# Reshaping a minibinder against a cotton RING-type E3 ligase

The target is a RING-type E3 ubiquitin transferase from cotton (Gossypium), possibly just one domain of the full protein. The binding site lies along its C-terminal helices and the loop between them.

Target sequence: MHLRLDTDVLEIQSHQEELKVRISELERSLALYRSRNSVVELKASLCKIEEMKKRIEELEYVLQSCEHRIEFLEGNEERWKEQLYHSQNQIQNRDYIMGRAVAQIQKVDDQLQTMAMQANVLSVKYELESDQGQELASLLKEVKALSIKAKPYL

The binder has 63 residues and presents two helices joined by a loop.

Starting binder: MSLLEEAKKLLIRFLSFMVSAISYMIENPDSPDVGVDEEELKELKEDKEEYQKEIEELEKELQ

Modelled complex:
Amino acid sequence: MHLRLDTDVLEIQSHQEELKVRISELERSLALYRSRNSVVELKASLCKIEEMKKRIEELEYVLQSCEHRIEFLEGNEERWKEQLYHSQNQIQNRDYIMGRAVAQIQKVDDQLQTMAMQANVLSVKYELESDQGQELASLLKEVKALSIKAKPYL
Amino acid sequence: MSLLEEAKKLLIRFLSFMVSAISYMIENPDSPDVGVDEEELKELKEDKEEYQKEIEELEKELQ
């Protein structure tokens, strides 16, 4: 009666020990599984971080290349502006010189027309010799030819 | 030769013709084909001097 109860207690205690050992084994296996999964996730995250760093470096290189290209184009624009300014000044100076030349041609043409009129008055008022009459006719012809040459400029 | 140089050279030739014609009239005032009085002679002398100055000016411009 007393010994049978003691045997049942020992049997229960033995099963408790077996269960405690199994629980401990399962807890250790679960801890190892969780630790291993955390390491795998960390390695995946580190690989992704490394890929992102590489992409950032590539983008920085491209951005720096674009900045250098912009500086080059801005330098070219400044050079083109300077060349345009000098070309405009050369055109203005040429137009000034041309305007003076046209004014001088107009003045001399007017003087030649005045001389032609005075020569005709002289020839009518005083009888010119045959040689003088021929020279005057030649001069009047040349004045007419010059006025035709000058017409496009006036 | 430029058109402006041609025009100035022609103007010099024209002025030289006028000086030559006037010089003849000054030297022969009583000639039948001239017949100038003292008033006209003075005007011709003044005109000659003016034309000679214009020739000198044009010759400087062509240098």
């Amino acid at each position: 009666m007393h010994l049978r109860l003691d045997t049942d207690v020992l049997e229960i205690q033995s099963h408790q020990e077996e269960l405690k050992v199994r629980i401990s084994e399962l807890e250790r296996s679960l801890a190892l599984y969780r630790s291993r999964n955390s390491v795998v996730e960390l390695k995946a995250s580190l690989c992704k971080i490394e890929e992102m760093k590489k992409r950032i470096e590539e983008l920085e290189y491209v951005l720096q290349s674009c900045e250098h290209r912009i500086e080059f184009l801005e330098g070219n624009e400044e050079r083109w502006k300077e060349q345009l300014y000098h070309s405009q000044n050369q055109i203005q100076n040429r137009d000034y010189i041309m305007g003076r030349a046209v004014a001088q041609i107009q003045k001399v043409d007017d003087q030649l027309q005045t001389m032609a009129m005075q020569a005709n008055v002289l020839s009518v008022k005083y009888e010119l010799e045959s040689d003088q009459g021929q020279e005057l006719a030649s001069l009047l012809k040349e004045v007419k030819a010059l006025s035709i040459k000058a017409k496009p400029y006036l | 030769m430029s058109l402006l140089e041609e025009a100035k050279k022609l103007l010099i030739r024209f002025l030289s013709f006028m000086v030559s014609a006037i010089s003849y009239m000054i030297e022969n005032p009583d000639s039948p084909d001239v017949g100038v009085d003292e008033e006209e002679l003075k005007e011709l002398k003044e005109d000659k001097e003016e034309y000679q100055k214009e020739i000198e000016e044009l010759e400087k411009e062509l240098q």

All structures and binding effects described here are computed, not measured. Each mutant is built on the baseline, the best design so far, and compared with it. Mutations always refer to the binder, and residues numbered 100 or higher belong to the target.

## 1. F14H+M18F

What happens when F14H+M18F places two new rings in the first helix?

The pair is predicted to diminish binding greatly, and the baseline stays. F14 originally sits among the target's M115, A116, A119, L136, L139, L140 and V143, while M18 lies against M115, Q118, A119 and L122. The mutant has no reliable pose, so its contacts are unknown. Polar histidine may suit that greasy patch poorly, or rigid phenylalanine may not fit where flexible methionine does.

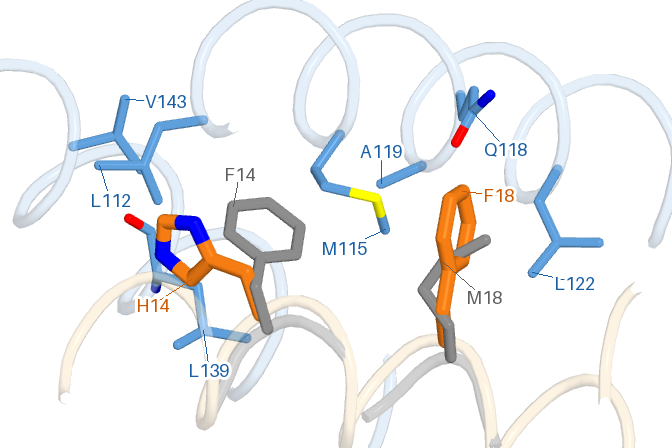
F14H+M18F overlaid on the baseline pose near target M115, A119, L122 and L139, with old side chains gray, new ones orange and target residues blue. In every panel, a dashed line is a polar contact in that particular model; the text counts only contacts that most of the models share.

## 2. K8M+L11F

How does K8M+L11F, earlier in the same helix, compare?

It is far inferior by the score and is discarded. In the baseline, K8 only grazes the target's V108, whereas L11 rests against Q111 and L112. With no dependable model of the mutant complex, crowding by the larger ring at 11 is only a guess.

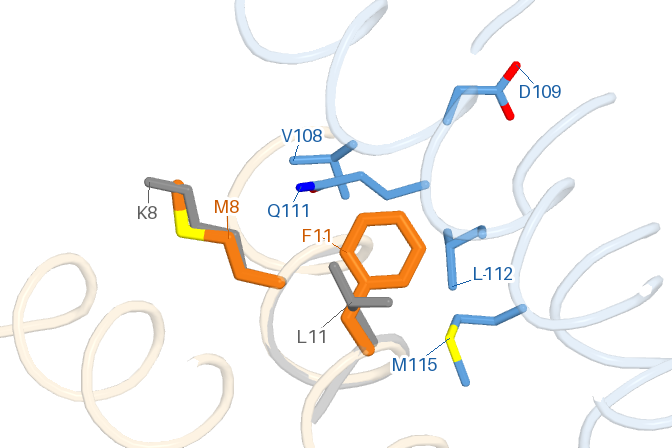
K8M+L11F overlaid on the baseline pose beside target V108, Q111 and L112.

## 3. F14V+F17R+V36E

What follows from F14V+F17R+V36E, which alters the first helix and the loop?

The modelled interface deteriorates badly, so none of these is kept. F17 had covered the target's Q132, E135, L136 and L139, and V36 had leaned on Y126. Shrinking F14 while charging both of those positions removes much nonpolar surface, which may explain why no convincing pose emerges.

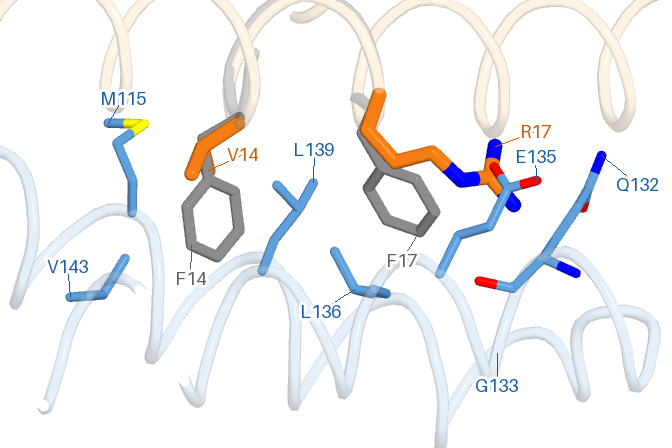
F14V+F17R near target M115, E135, L136 and L139.

## 4. F14I+D33S+Q52E

How does the binder fare with F14I+D33S+Q52E, one mutation in each segment?

It is predicted to bind more tightly and becomes the baseline. I14 retains only the target's M115 from phenylalanine's broad patch, and the binder's L11 now reaches M115 too. D33 had been close to the like-charged target E129, while neutral S33 brushes Y126 and E127. Position 52 has no lasting contact before or after.

Relief of charge repulsion is a plausible contributor, though no mutation is tested alone. The large ring at 14 is evidently dispensable in this combination.

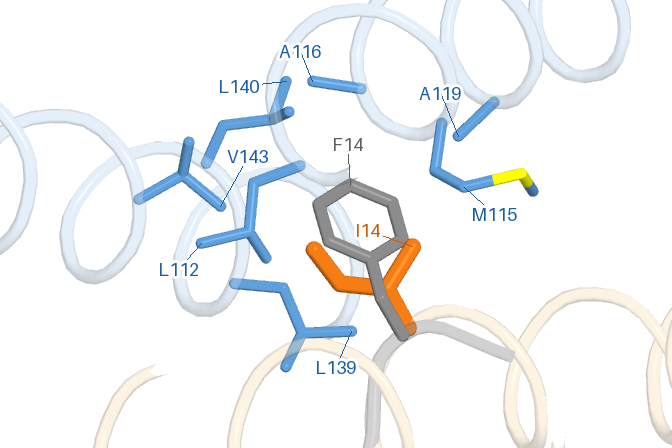
F14I with target M115, A116, L139 and V143 nearby.

## 5. K9R+G35D

What is the effect of K9R+G35D, in the first helix and the loop?

The pair is expected to help, and both mutations carry forward. Neither position touches the target consistently, before or after, so contacts do not explain the gain. Arginine favors helices and aspartate restricts a backbone more than glycine, so the effect might lie in the binder's own shape.

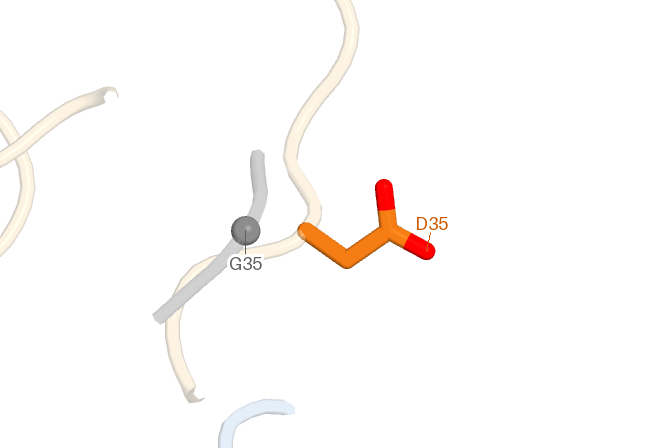
G35D, with no target residue near enough to draw.

## 6. L11N+M18H

What does L11N+M18H do by making two first-helix side chains polar?

It is predicted to diminish binding severely and is dropped. L11 had packed against the target's Q111, L112 and M115, and M18 against the stretch from M115 to L122. No trustworthy pose remains. Burying polar groups without hydrogen-bond partners is costly, a possible problem at either position.

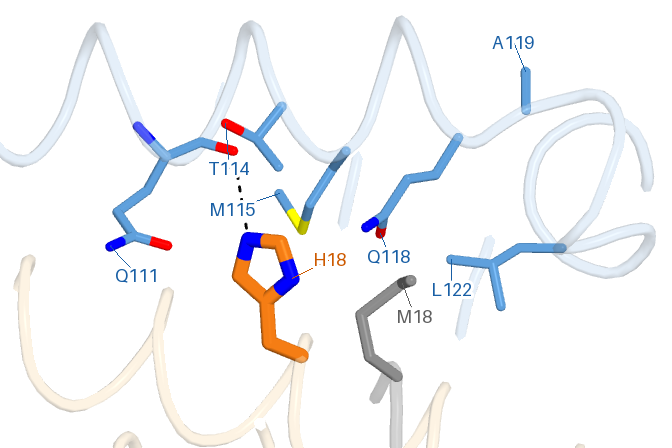
M18H beside target M115, Q118, A119 and L122.

## 7. L10N+F17M

Where does L10N+F17M, two helical turns apart, leave the design?

The mutant is predicted to bind much more weakly, leaving the baseline unchanged. L10 had nestled among the target's L112, E142, V143 and L146. F17 had spanned L128, Q132, E135, L136 and L139. The new complex cannot be placed with confidence. Asparagine is polar and a poor helix former, and methionine lacks the ring's flat face, so either could be responsible.

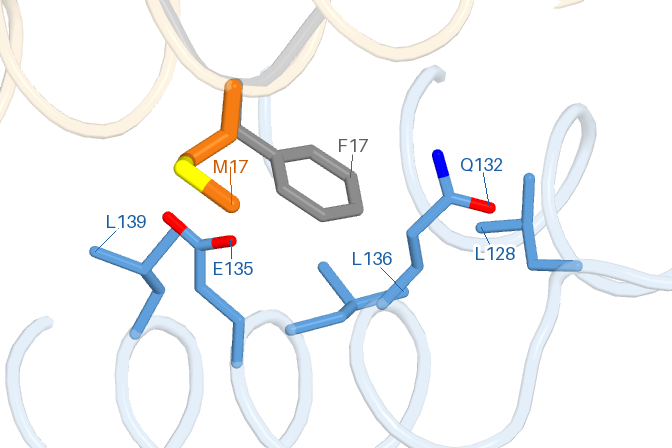
F17M overlaid on the baseline pose near target L128, Q132, L136 and L139.

## 8. S33D+V36E

What happens when S33D+V36E adds two acids to the loop?

This is expected to hurt, and it is not retained. S33 had lightly touched the target's Y126, E127 and E129, and V36 had packed against Y126. Neither replacement holds a steady contact, although the binder's E40 gains a hydrogen bond to Y126. The acidic target loop may repel the added charge, and losing valine's packing may also matter.

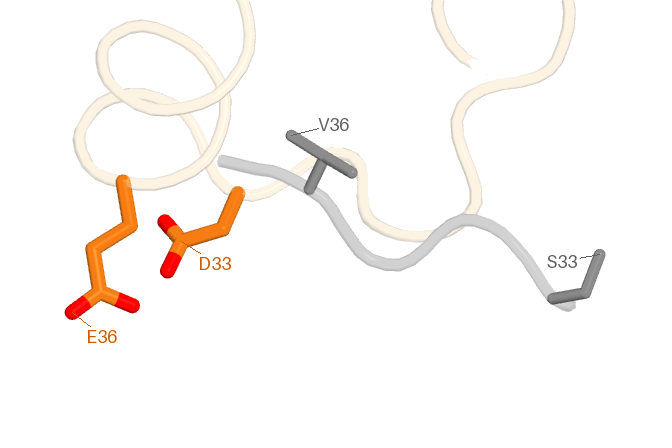
S33D+V36E with the old binder overlaid on the new pose and no target residue within drawing range.

## 9. F17S+M18S

How do two neighboring serines, F17S+M18S, perform?

They are greatly inferior by the score, and the baseline stands. F17 and M18 together had covered the target's M115, L122, L136 and L139, among others. Serine is probably too small and polar to replace that packing, and the prediction settles on no credible pose.

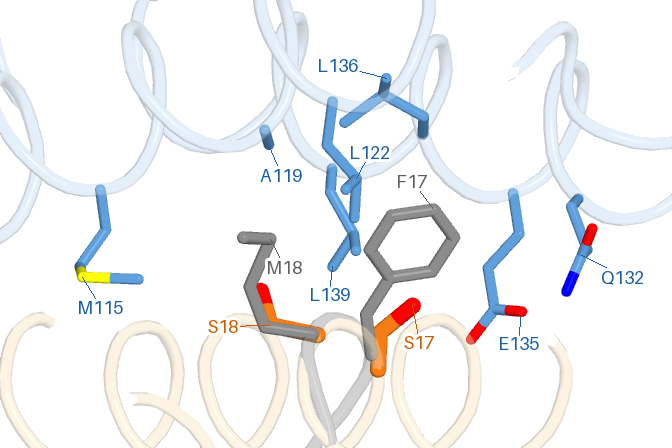
F17S+M18S overlaid on the baseline pose near target M115, L122, L136 and L139.

## 10. E40D+Y51L

What comes of E40D+Y51L in the second helix?

The modelled interface deteriorates sharply, and both are set aside. E40 had formed a salt bridge with the target's K125, while Y51 had packed on M115 and hydrogen-bonded to Q118. Aspartate keeps the charge with less reach, and leucine has no hydroxyl. Either loss could matter, but the mutant's pose is too uncertain to tell.

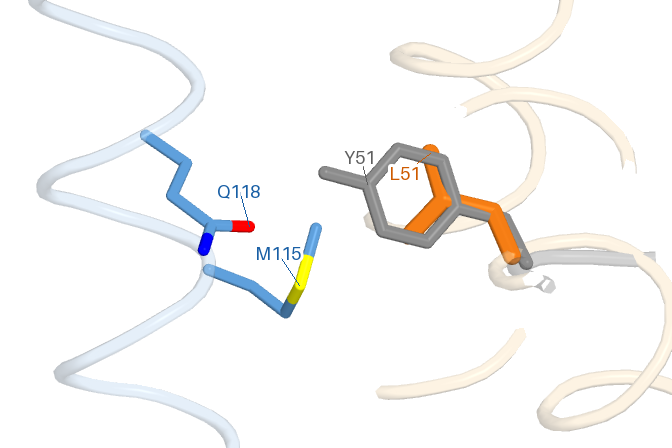
Y51L overlaid on the baseline pose beside target M115 and Q118.

## 11. E40N+L44I

How does another second-helix pair, E40N+L44I, compare?

It is predicted to diminish binding and is not adopted. The salt bridge to the target's K125 disappears, leaving N40 only glancing contact with K125 and Y126. I44 packs on Y126 as leucine did, while the binder's I14 loses a contact it had made with L139. Both replacements of E40 shorten it, suggesting that glutamate's reach matters along with its charge.

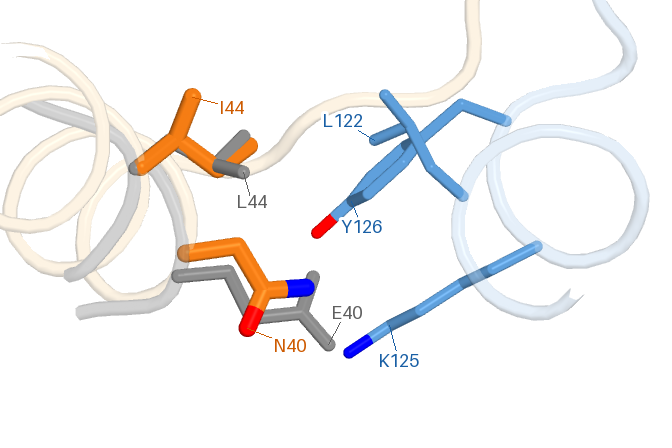
E40N+L44I near target L122, K125 and Y126.

## 12. K8E+F17W+M18K

What results from K8E+F17W+M18K, all in the first helix?

The trio is expected to hurt considerably and is abandoned. The pose shifts. E8 trades lysine's packing on the target's V108 for a salt bridge with R100. W17 keeps most of phenylalanine's partners, adds M115 and L122, and hydrogen-bonds to the backbone of Q132. K18 leaves Q118, A119 and L122 to hydrogen-bond with Q111 and T114.

Meanwhile the binder's L4 moves from I105 to R100 and A101, and A7 loses V108 and L146. The new bonds apparently fail to compensate for displacing the original packing.

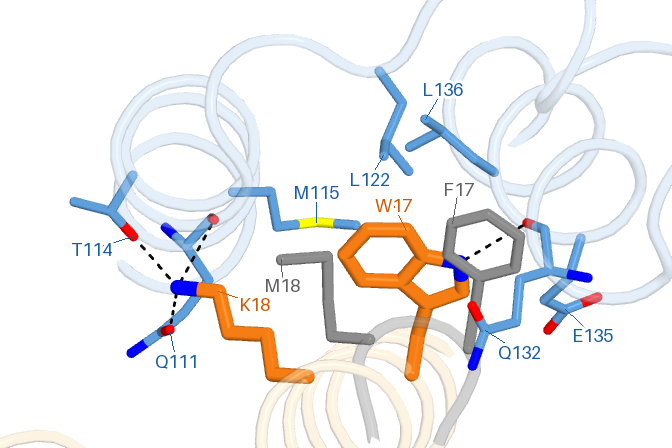
F17W+M18K among target Q111, T114, M115, L122 and Q132.

## 13. E54M+L58T

What does E54M+L58T do near the end of the second helix?

It is predicted to boost binding and becomes the baseline. Neither old residue had a steady target contact. M54 now just reaches the target's Q111, and T58 still makes no lasting contact. The binder's Y51 gains packing on Q118, but L11 loses M115, I14 loses L139 and F17 loses L128. These mixed changes offer no clear explanation.

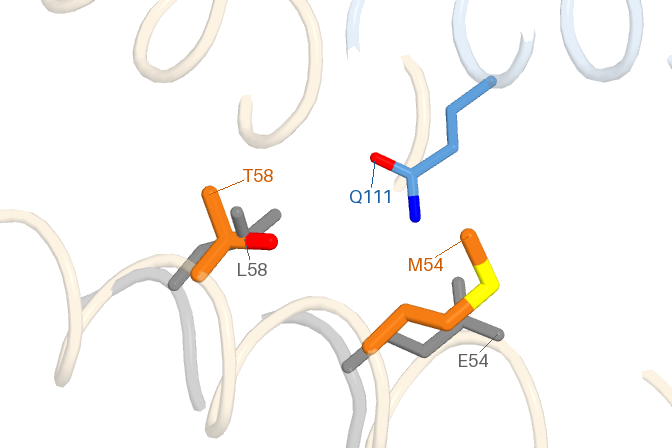
E54M+L58T with target Q111.

## 14. K8Y+F17R

How does the design respond to K8Y+F17R in the first helix?

It is predicted to bind far more weakly, so the baseline holds. Y8 packs on the target's V108 as lysine did. R17 forms a salt bridge with E135 but gives up L136. Elsewhere in the binder, I14 regains L139, while M18 loses L122 and Y51 loses its packing on Q118. A salt bridge seems a poor substitute for phenylalanine's fit, although Y8 could contribute to the decline.

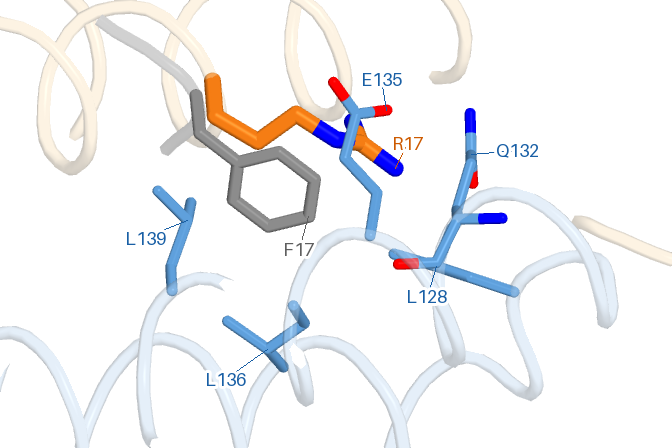
F17R beside target Q132, E135, L136 and L139.

## 15. L10T+I14L

What is the effect of L10T+I14L, one helical turn apart?

Predicted binding is essentially unchanged, and the baseline is retained. T10 keeps the target's E142 and L146 but loses L112 and V143, while L14 adds L139 to M115. The binder's M54 gains M115, its E61 forms a salt bridge with K107, and A7 loses V108. Gains may offset losses, and position 10 evidently tolerates a smaller, partly polar residue in this setting.

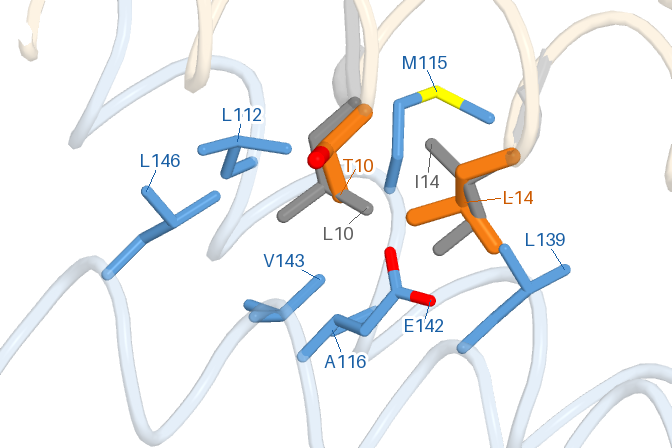
L10T+I14L near target L112, M115, L139, E142 and L146.

## 16. I14V+A21G

What happens when I14V+A21G trims a carbon from each of two first-helix residues?

The mutant is inferior by the score and is not kept. V14 touches the target's L139 as well as M115. A21 had skimmed L122 and Q132, whereas G21 skims only L122. The binder's M18 loses M115, and Y51 loses its packing on Q118. Glycine may loosen the helix, or valine may fill the space less well.

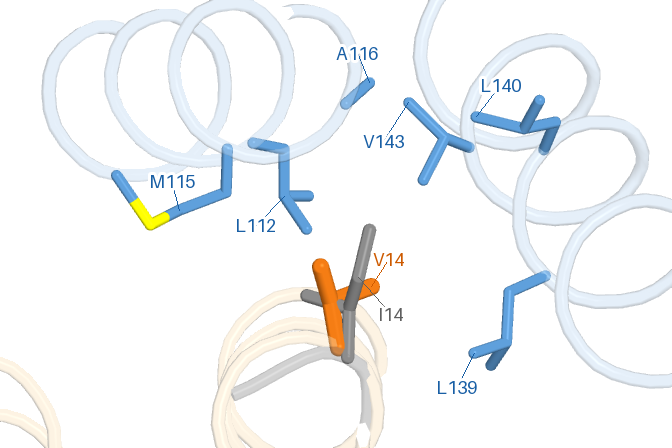
I14V near target L112, M115, L139 and V143.

## The resulting design

Mutant 13 is the best overall. It carries K9R+F14I+D33S+G35D+Q52E+E54M+L58T and is predicted to bind much more tightly than the start, with a confidently modelled interface. Its S33 makes a backbone-to-backbone hydrogen bond with the target's E127.

Final binder: MSLLEEAKRLLIRILSFMVSAISYMIENPDSPSVDVDEEELKELKEDKEEYEKMIEETEKELQ

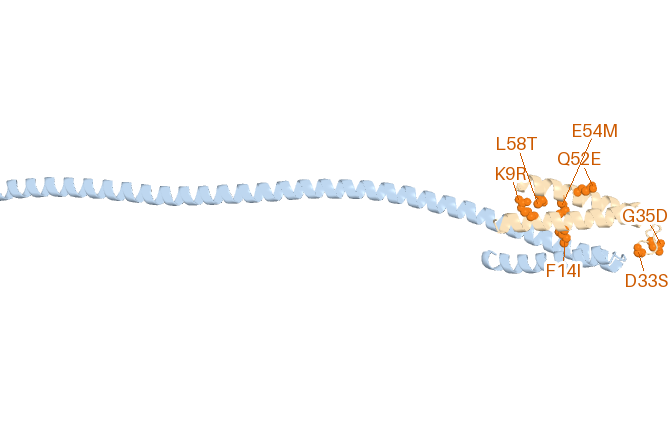
The final complex, with the target pale blue, the binder pale orange and side chains that differ from the start as orange spheres.

## What this target wants

The predictions favor a nonpolar stripe along the binder's first helix: L3, L4, A7, L10, L11, I14, L15, F17, M18 and M25. Phenylalanine at 17, methionine at 18 and leucine at 11 look most worth preserving, since every mutant replacing one fares much worse, though always with another mutation present. Position 14 accepts isoleucine or leucine, and position 10 can accept threonine alongside L14.

Around that stripe, the models pair the binder's E6, R13 and E40 with the target's K149, E142 and K125. They also favor nonpolar V36 against Y126, neutral serine at 33 and tyrosine at 51 for both packing and hydrogen bonding.

The predictions argue against acids at 33 and 36 together, shortening E40, and trading the packing at 17 and 18 for polar contacts. Positions with little or no target contact still deserve exploration, because two of the predicted gains come from mutating only such residues.